# Fitting an antibody to a bacterial RidA protein

An aspartate juts from a helix of the target, a bacterial RidA family protein, into a cluster of heavy-chain aromatic rings and arginines. Nearby loops offer the antibody Fv a mixture of acidic and nonpolar side chains.

Target sequence: MTTRHMPDLGTLDYIPAAAMADLGFSSVVISDGLVFVSGVAPIQGPEFAIVGAGDLGSQCEYVLKVLAGSLESVGSSAREILDITVYLTGTTEIGSKYTEIAPQLAAFVGEDRPTATAVGVTSLFLPEQQIEIRAVAKVSQ

Starting antibody: VH: DVQLQESGPSLVKPSQTLSLTCSVTGDTSNIFAWSWIRKFPGNRLEYMGYVFLSGRTRYNPSLKSRISITRDTSKNQYYLDLNSVTTEDTATYYCANGYIVYWGQGTLVTVSA VL: DIVLTQSPATLSVTPGNSVSLSCRASQSVGRYLHWYQQKSHESPRLLIKAASILDSGIPSRFSGSGSGTDFTLSINSVETEDFGMYFCQQYYTTSLTFGGGTKLEIK

Backbone model:
């Protein structure tokens, strides 16, 4: 059984449900106990405002809060993450960018570390966006 | 920051087409759709529809047979055409971004013979 | 389409007193609800986004609450500049809709 969700993220004020529908995606899809979270971007509100312009750490902080809220809204958590993909803008320096935010990621996933990929890309959805994170998790038992 | 400005005729005769232009200035890098809204005498607001950067549209079902919203991205201009108007289409017309955070100044259009 | 019903239609208040305005949705819109203020001869002004988040530059005497189908705009210690029309608007579905409005007038 497959369900689709647009979580209520409260004061985080993430991308609106109407906007996700217009752009052709769901925030969260659950199928057979697996939770698929669309790539989370540091984009806030109906105005699509960048969060933490020029500050990768601040962008990552917001992205992880939205990811946590999205997982929790459907009965999952960061502890249930099985696989994580981190997209970073840049062509020659993604190792240093990853190292910069690695403490935030490590704290977020805890001791039950997921499989992970980090990759550099030339651009993301907004011009000032430096990070996007996608996750696959399981529903908590 | 972004600014929207409506322009067009203030008087249109019944049965004609009402045509308005929204001109946009400022940073639009985070705006992907533009809306039209109208306010009737008596202060009721009606969402009319929007156009995406791609040209795809979504319209209020009550207007679908009469409305067209189009764009010219080279001019940063967005257009409203409302066909076969009646005096009931007299309203102040606003353009806005797609999810209605930024509003234009509004333009009053009167439909009368 | 989602119908938004605002009440009361008109509310008279003496400056300094507090008021609450209601918006009820015909089906759940989560927190995807704007509140706007419109004064005479002006464009609507966004006050509240996501049901409870003040837009930049909006005085702290304004607040919003609610989720799902029942929403409230509160104005603590109304000032004379606050009179005008107040509208709610949902952006949960792509068929965006407005409430009928509440007129706030100074008693």
């Amino acid at each position: 059984m497959t369900t689709r969700h647009m979580p209520d993220l409260g004061t985080l004020d993430y991308i609106p449900a109407a906007a996700m529908a217009d752009l052709g995606f769901s925030s969260v899809v659950i199928s057979d106990g697996l939770v698929f979270v669309s790539g989370v971007a540091p984009i806030q509100g109906p105005e699509f405002a960048i969060v933490g312009a020029g500050d990768l750490g601040s962008q990552c902080e917001y992205v992880l809060k939205v990811l946590a809220g999205s997982l929790e809204s459907v009965g999952s958590s960061a502890r249930e993450i099985l696989d994580i993909t981190v997209y970073l803008t840049g062509t020659t320096e993604i190792g240093s960018k990853y190292t910069e935010i690695a403490p935030q990621l490590a704290a977020f996933v805890g001791e039950d570390r997921p499989t992970a990929t980090a990759v550099g890309v030339t651009s993301l959805f907004l011009p000032e966006q430096q990070i996007e994170i996608r996750a696959v998790a399981k529903v908590s038992q | 920051d972004v600014q929207l400005q409506e322009s067009g005729p203030s008087l249109v005769k019944p049965s004609q087409t009402l045509s308005l232009t929204c001109s946009v200035t400022g940073d639009t890098s985070n705006i992907f759709a533009w809306s039209w809204i109208r306010k009737f005498p008596g202060n009721r607001l009606e969402y009319m529809g929007y156009v995406f950067l791609s040209g795809r549209t979504r319209y209020n079902p009550s207007l679908k047979s009469r409305i067209s919203i189009t764009r010219d991205t080279s001019k940063n201009q967005y257009y409203l055409d409302l066909n076969s108007v009646t005096t009931e289409d007299t309203a102040t017309y606003y353009c806005a971004n797609g999810y209605i955070v930024y509003w234009g100044q509004g333009t009053l259009v009167t439909v009368s013979a | 389409d989602i119908v938004l019903t605002q009440s009361p239609a008109t509310l008279s208040v003496t400056p300094g007193n507090s008021v609450s305005l209601s918006c009820r949705a015909s089906q759940s819109v989560g927190r995807y609800l704007h509140w706007y203020q419109q004064k005479s001869h002006e464009s609507p002004r966004l006050l509240i986004k996501a049901a409870s988040i003040l837009d930049s530059g909006i005085p702290s005497r304004f607040s919003g609450s609610g989720s799902g189908t029942d929403f409230t705009l509160s104005i603590n210690s109304v000032e004379t500049e606050d009179f005008g029309m107040y509208f709610c608007q949902q952006y949960y579905t792509t068929s965006l809709t407005f409430g009928g409005g509440t007129k706030l007038e100074i008693k």

All structures and binding changes here are computed predictions, unconfirmed by measurement. Numbering runs sequentially along each chain instead of following an antibody scheme. Each step mutates the template, the best design so far, and is compared with it.

## The acidic loops and light-chain CDR-L1

What does light-chain D55M do in CDR-L2? Predicted affinity rises, and the mutant becomes the template. The aspartate sits close to target Glu47, bringing like charges together. Methionine is neutral and only grazes Glu47, so the benefit probably comes from relieving repulsion. Light-chain Lys49 also settles against target Asp13.

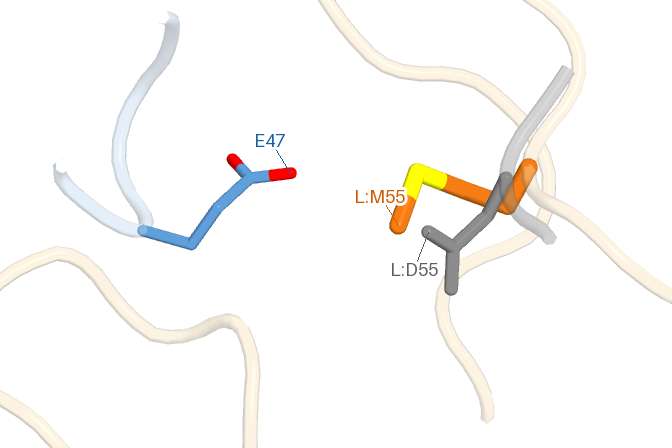
Light-chain D55M beside target Glu47, with the old side chain gray, the new one orange and the target blue. Dashes in these pictures mark polar contacts in a single prediction; the text follows the consensus of the predictions, so the two can differ.

How does heavy-chain V101N fare with light-chain Y32R/L96I? The combination ranks far worse and is dropped. In the template, heavy-chain Val101 in CDR-H3 rests against target Pro46 and Glu47, light-chain Tyr32 covers target Pro16 and Ala17, and light-chain Leu96 in CDR-L3 skims target Ala18. The mutant cannot be placed reliably on the target, leaving its contacts unknown and the blame unassigned.

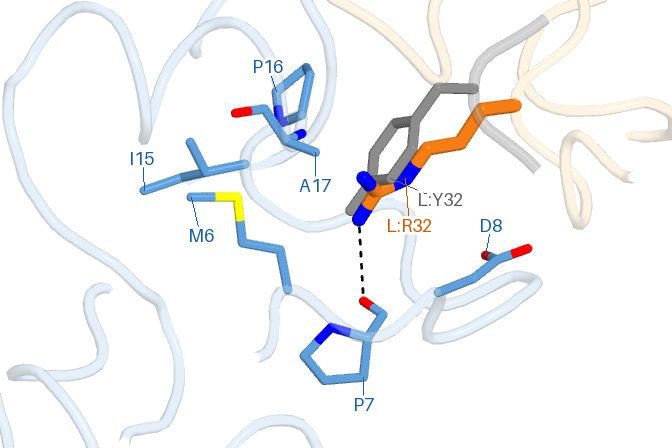
Light-chain Y32R near target Met6, Pro7, Asp8, Pro16 and Ala17.

What about light-chain Y32R alone? It is predicted to bind far worse, so the template stays. Arginine trades the ring's contact with target Pro16 and Ala17 for a hydrogen bond to the target Pro7 backbone. Next door, light-chain Arg31 loses its salt bridge to target Asp8, though it gains a backbone hydrogen bond. Adjacent arginines may unsettle this loop.

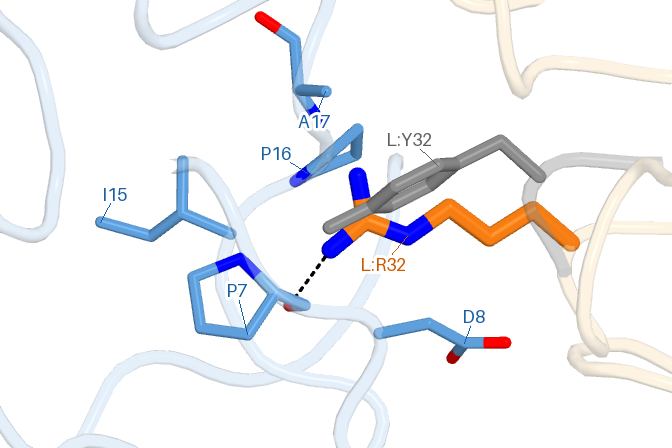
Light-chain Y32R near target Pro7, Asp8, Pro16 and Ala17.

How does the opposite charge, light-chain Y32D, compare? Predicted affinity is about unchanged, and the mutation is not kept. The short aspartate gives up the ring's contacts and hardly reaches target Ala17. This suggests that arginine's penalty comes from its own charge or length more than from the missing tyrosine.

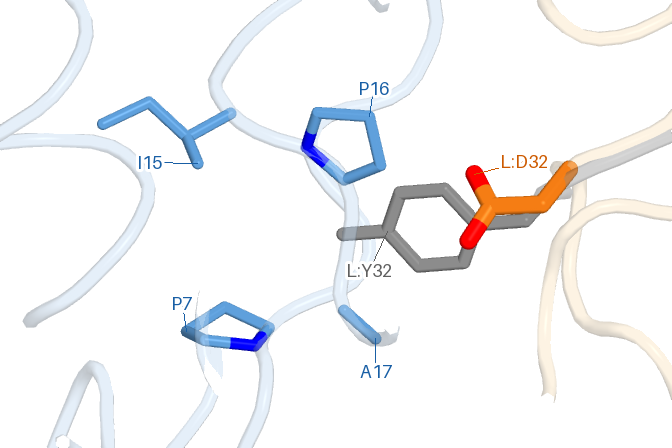
Light-chain Y32D beside target Pro7, Ile15, Pro16 and Ala17.

## Around target Asp13, Glu47 and the helix

What follows from heavy-chain N30W with light-chain K49N/A50N? Predicted affinity falls sharply, and the set is discarded. In CDR-H1, tryptophan leans on target Glu47, abandoning asparagine's contact with target Phe48 and the hydrogen bond to its backbone.

In the light-chain framework, Lys49 forms salt bridges to target Asp13 and Glu47, whereas its replacement hydrogen-bonds to Asp13 and meets target Pro46. Light-chain Asn50 adds a hydrogen bond to the target Gly10 backbone. The lost charge pairs are a plausible cause, but this step cannot separate the mutations.

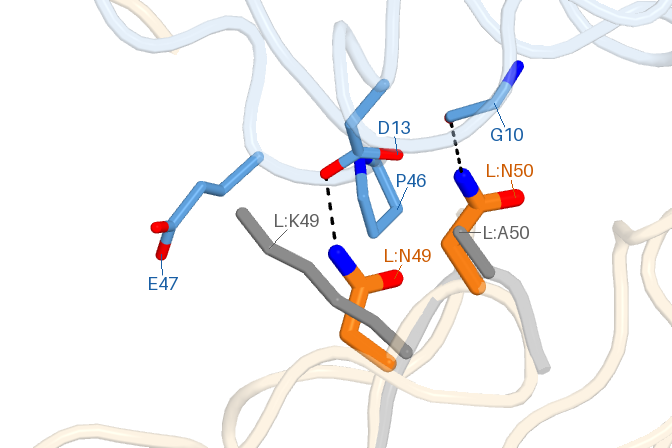
Light-chain K49N/A50N among target Gly10, Asp13, Pro46 and Glu47.

What happens with light-chain Y92F in CDR-L3? The design ranks about the same, and the template keeps tyrosine. Either ring lies against target Ala17, and the hydrogen bond to target Ala18 survives because it joins the two backbones. The hydroxyl appears dispensable.

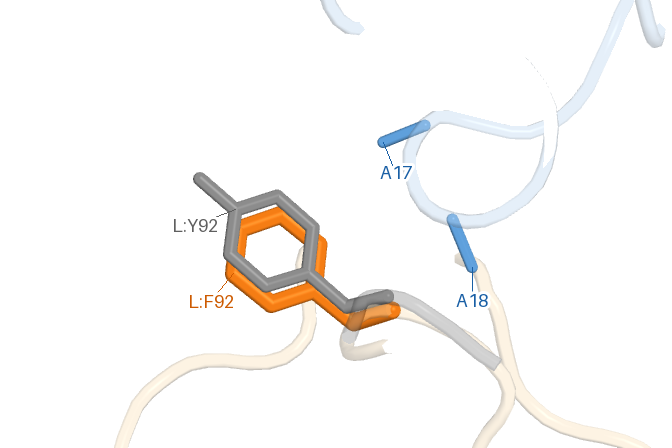
Light-chain Y92F beside target Ala17 and Ala18.

Where does light-chain I53L/M55R/T94W leave the design? It ranks worse and is set aside. In CDR-L2, leucine preserves isoleucine's contacts with target Thr11 and Asp13, while arginine, despite its complementary charge, only brushes target Glu47. In CDR-L3, threonine fits against target Ala18 and Asp22, but tryptophan scarcely meets Ala18. Its bulk may fit poorly, although it is not tested alone.

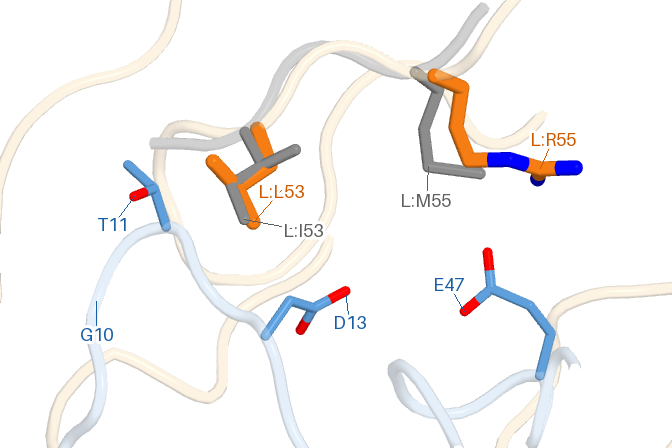
Light-chain I53L/M55R near target Gly10, Thr11, Asp13 and Glu47.

What is the effect of heavy-chain Y50F in CDR-H2? Predicted affinity holds roughly steady, and the template is unchanged. The ring still touches target Asp22, the helix aspartate, but no longer hydrogen-bonds to it. Heavy-chain Arg58 and Tyr99 also provide polar partners for Asp22, which may make the loss tolerable.

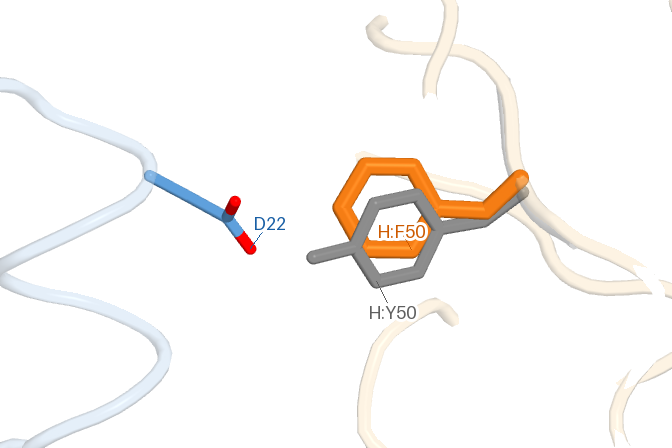
Heavy-chain Y50F beside target Asp22.

How does light-chain K49H fare? The mutant is predicted to bind far worse, so lysine stays. Histidine hydrogen-bonds to target Asp13 and touches target Pro46, but the salt bridges to target Asp13 and Glu47 disappear. Like asparagine, histidine is shorter than lysine, and it is mostly uncharged. A hydrogen bond seems a poor substitute for a positive charge between these acids.

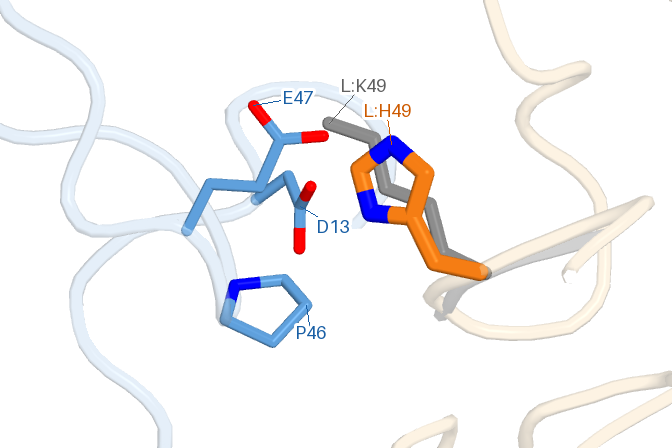
Light-chain K49H among target Asp13, Pro46 and Glu47.

## The nonpolar patches and their borders

What comes of heavy-chain I31V/F32L with light-chain G30N? Predicted affinity increases, and all three mutations enter the template. In CDR-H1, position 31 has no lasting target contact before or after, while leucine keeps phenylalanine's contacts with target Phe48 and Phe125. It lets go of target Leu126, which heavy-chain Asn30 picks up.

In CDR-L1, the new asparagine hydrogen-bonds to the target Met6 backbone and rests against target Asp8, where glycine makes no steady contact. That foothold could explain the gain, but the credit cannot be divided.

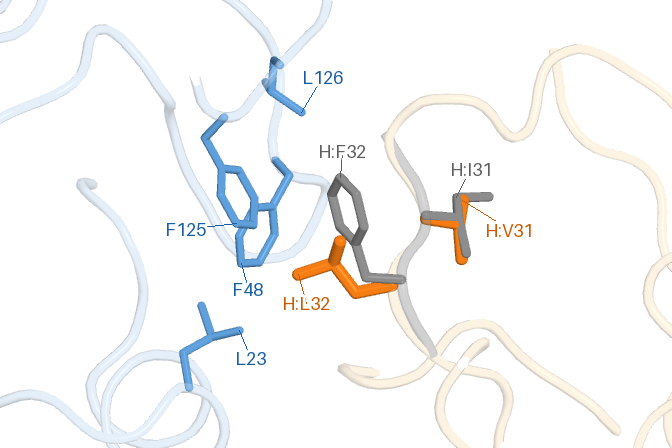
Heavy-chain I31V/F32L near target Leu23, Phe48, Phe125 and Leu126.

What does light-chain I53R do in CDR-L2? Predicted affinity decreases, and isoleucine remains. Arginine retains the contacts with target Thr11 and Asp13 and even adds a salt bridge to Asp13, while heavy-chain Asn30 loses touch with target Leu126. The contacts do not clearly explain the result. Perhaps another charge near light-chain Lys49 fails to repay the cost of shedding water.

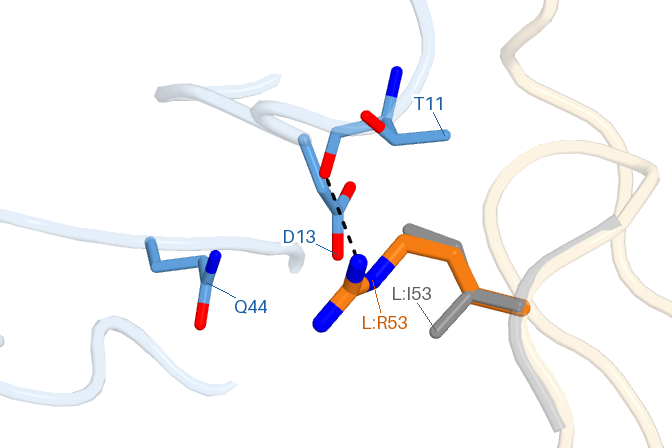
Light-chain I53R near target Thr11, Asp13 and Gln44.

How does light-chain Y32F compare? It is predicted to bind better and becomes the template. Phenylalanine preserves the ring's contacts with target Pro16 and Ala17 and also reaches target Met6. Without the hydroxyl, the ring probably suits this nonpolar patch more closely.

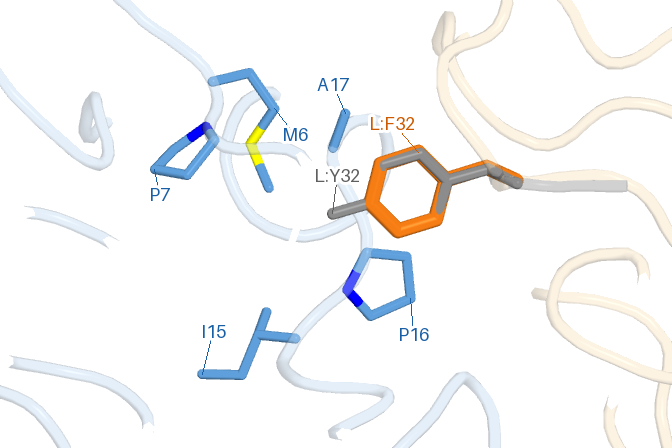
Light-chain Y32F among target Met6, Pro7, Ile15, Pro16 and Ala17.

What results from light-chain K49Y/Y92V/T93L? The design ranks far worse and is not carried forward. The mutations remove the lysine bridging target Asp13 and Glu47, the CDR-L3 ring lying against target Met6 and Ala17, and a threonine that skims target Ala18. No dependable model of the complex emerges. Losing the lysine is a likely contributor, given light-chain K49H, though the other mutations may also matter.

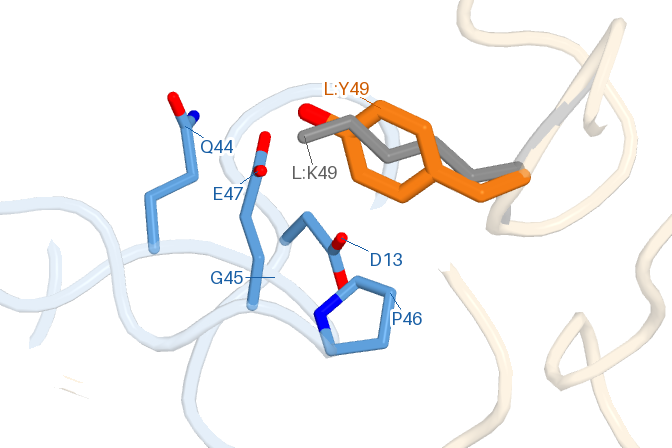
Light-chain K49Y near target Asp13, Gln44, Pro46 and Glu47.

And what does light-chain F32D do? Predicted affinity falls, so phenylalanine stays. Aspartate loses target Met6 and only grazes target Pro16 and Ala17, while light-chain Tyr91 loses its backbone hydrogen bond to target Ala18. Aspartate roughly matches tyrosine in the earlier template, but here it replaces a ring that appears to fit better.

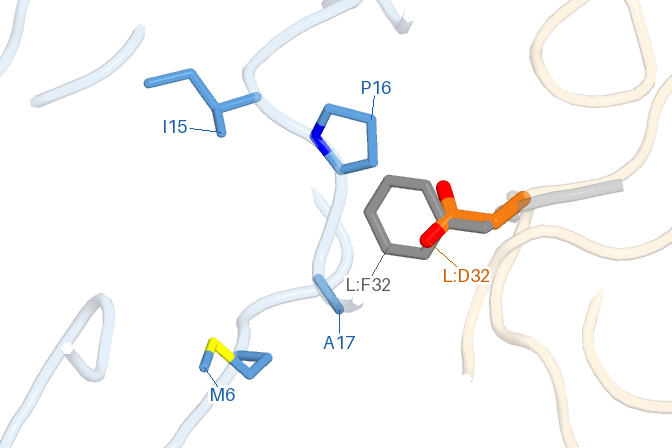
Light-chain F32D beside target Met6, Ile15, Pro16 and Ala17.

## The whole interface

The best design carries heavy-chain I31V/F32L and light-chain G30N/Y32F/D55M. It ranks far better than the starting antibody, and its interface is modelled with confidence.

Final antibody: VH: DVQLQESGPSLVKPSQTLSLTCSVTGDTSNVLAWSWIRKFPGNRLEYMGYVFLSGRTRYNPSLKSRISITRDTSKNQYYLDLNSVTTEDTATYYCANGYIVYWGQGTLVTVSA VL: DIVLTQSPATLSVTPGNSVSLSCRASQSVNRFLHWYQQKSHESPRLLIKAASILMSGIPSRFSGSGSGTDFTLSINSVETEDFGMYFCQQYYTTSLTFGGGTKLEIK

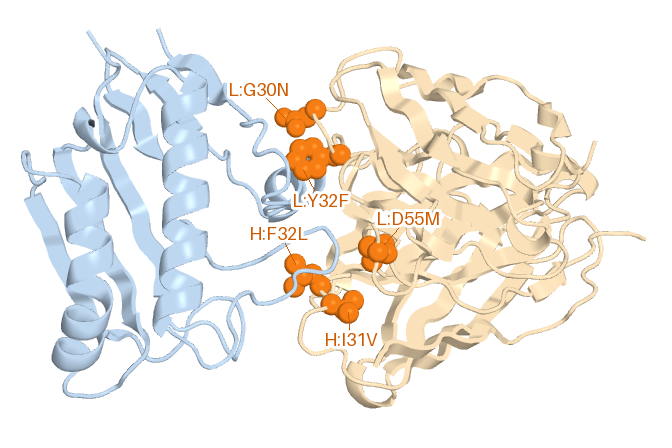
The final complex, with the target pale blue, the antibody pale orange and the mutated side chains as orange spheres.

The predictions favor lysine at light-chain 49, spanning target Asp13 and Glu47, with neutral neighbors such as light-chain Ile53 and Met55. They favor a nonpolar ring at light-chain 32 against target Met6, Pro16 and Ala17. Light-chain Asn30, bonding to the target backbone, and heavy-chain Leu32, against target Phe48 and Phe125, are supported only as part of a group.

At the helix, heavy-chain Tyr50, Phe52, Arg56, Arg58 and Tyr99 surround target Asp22, while the backbones of light-chain Tyr91 and Tyr92 hold target Ala18. Most of these positions go untested, but either tyrosine or phenylalanine serves at heavy-chain 50 and light-chain 92.

The predictions argue against replacing light-chain Lys49, returning an acid to light-chain 55, exchanging light-chain Phe32 for aspartate, or putting arginine at light-chain 32 or 53. Even on this acidic surface, an added positive charge can lower predicted affinity.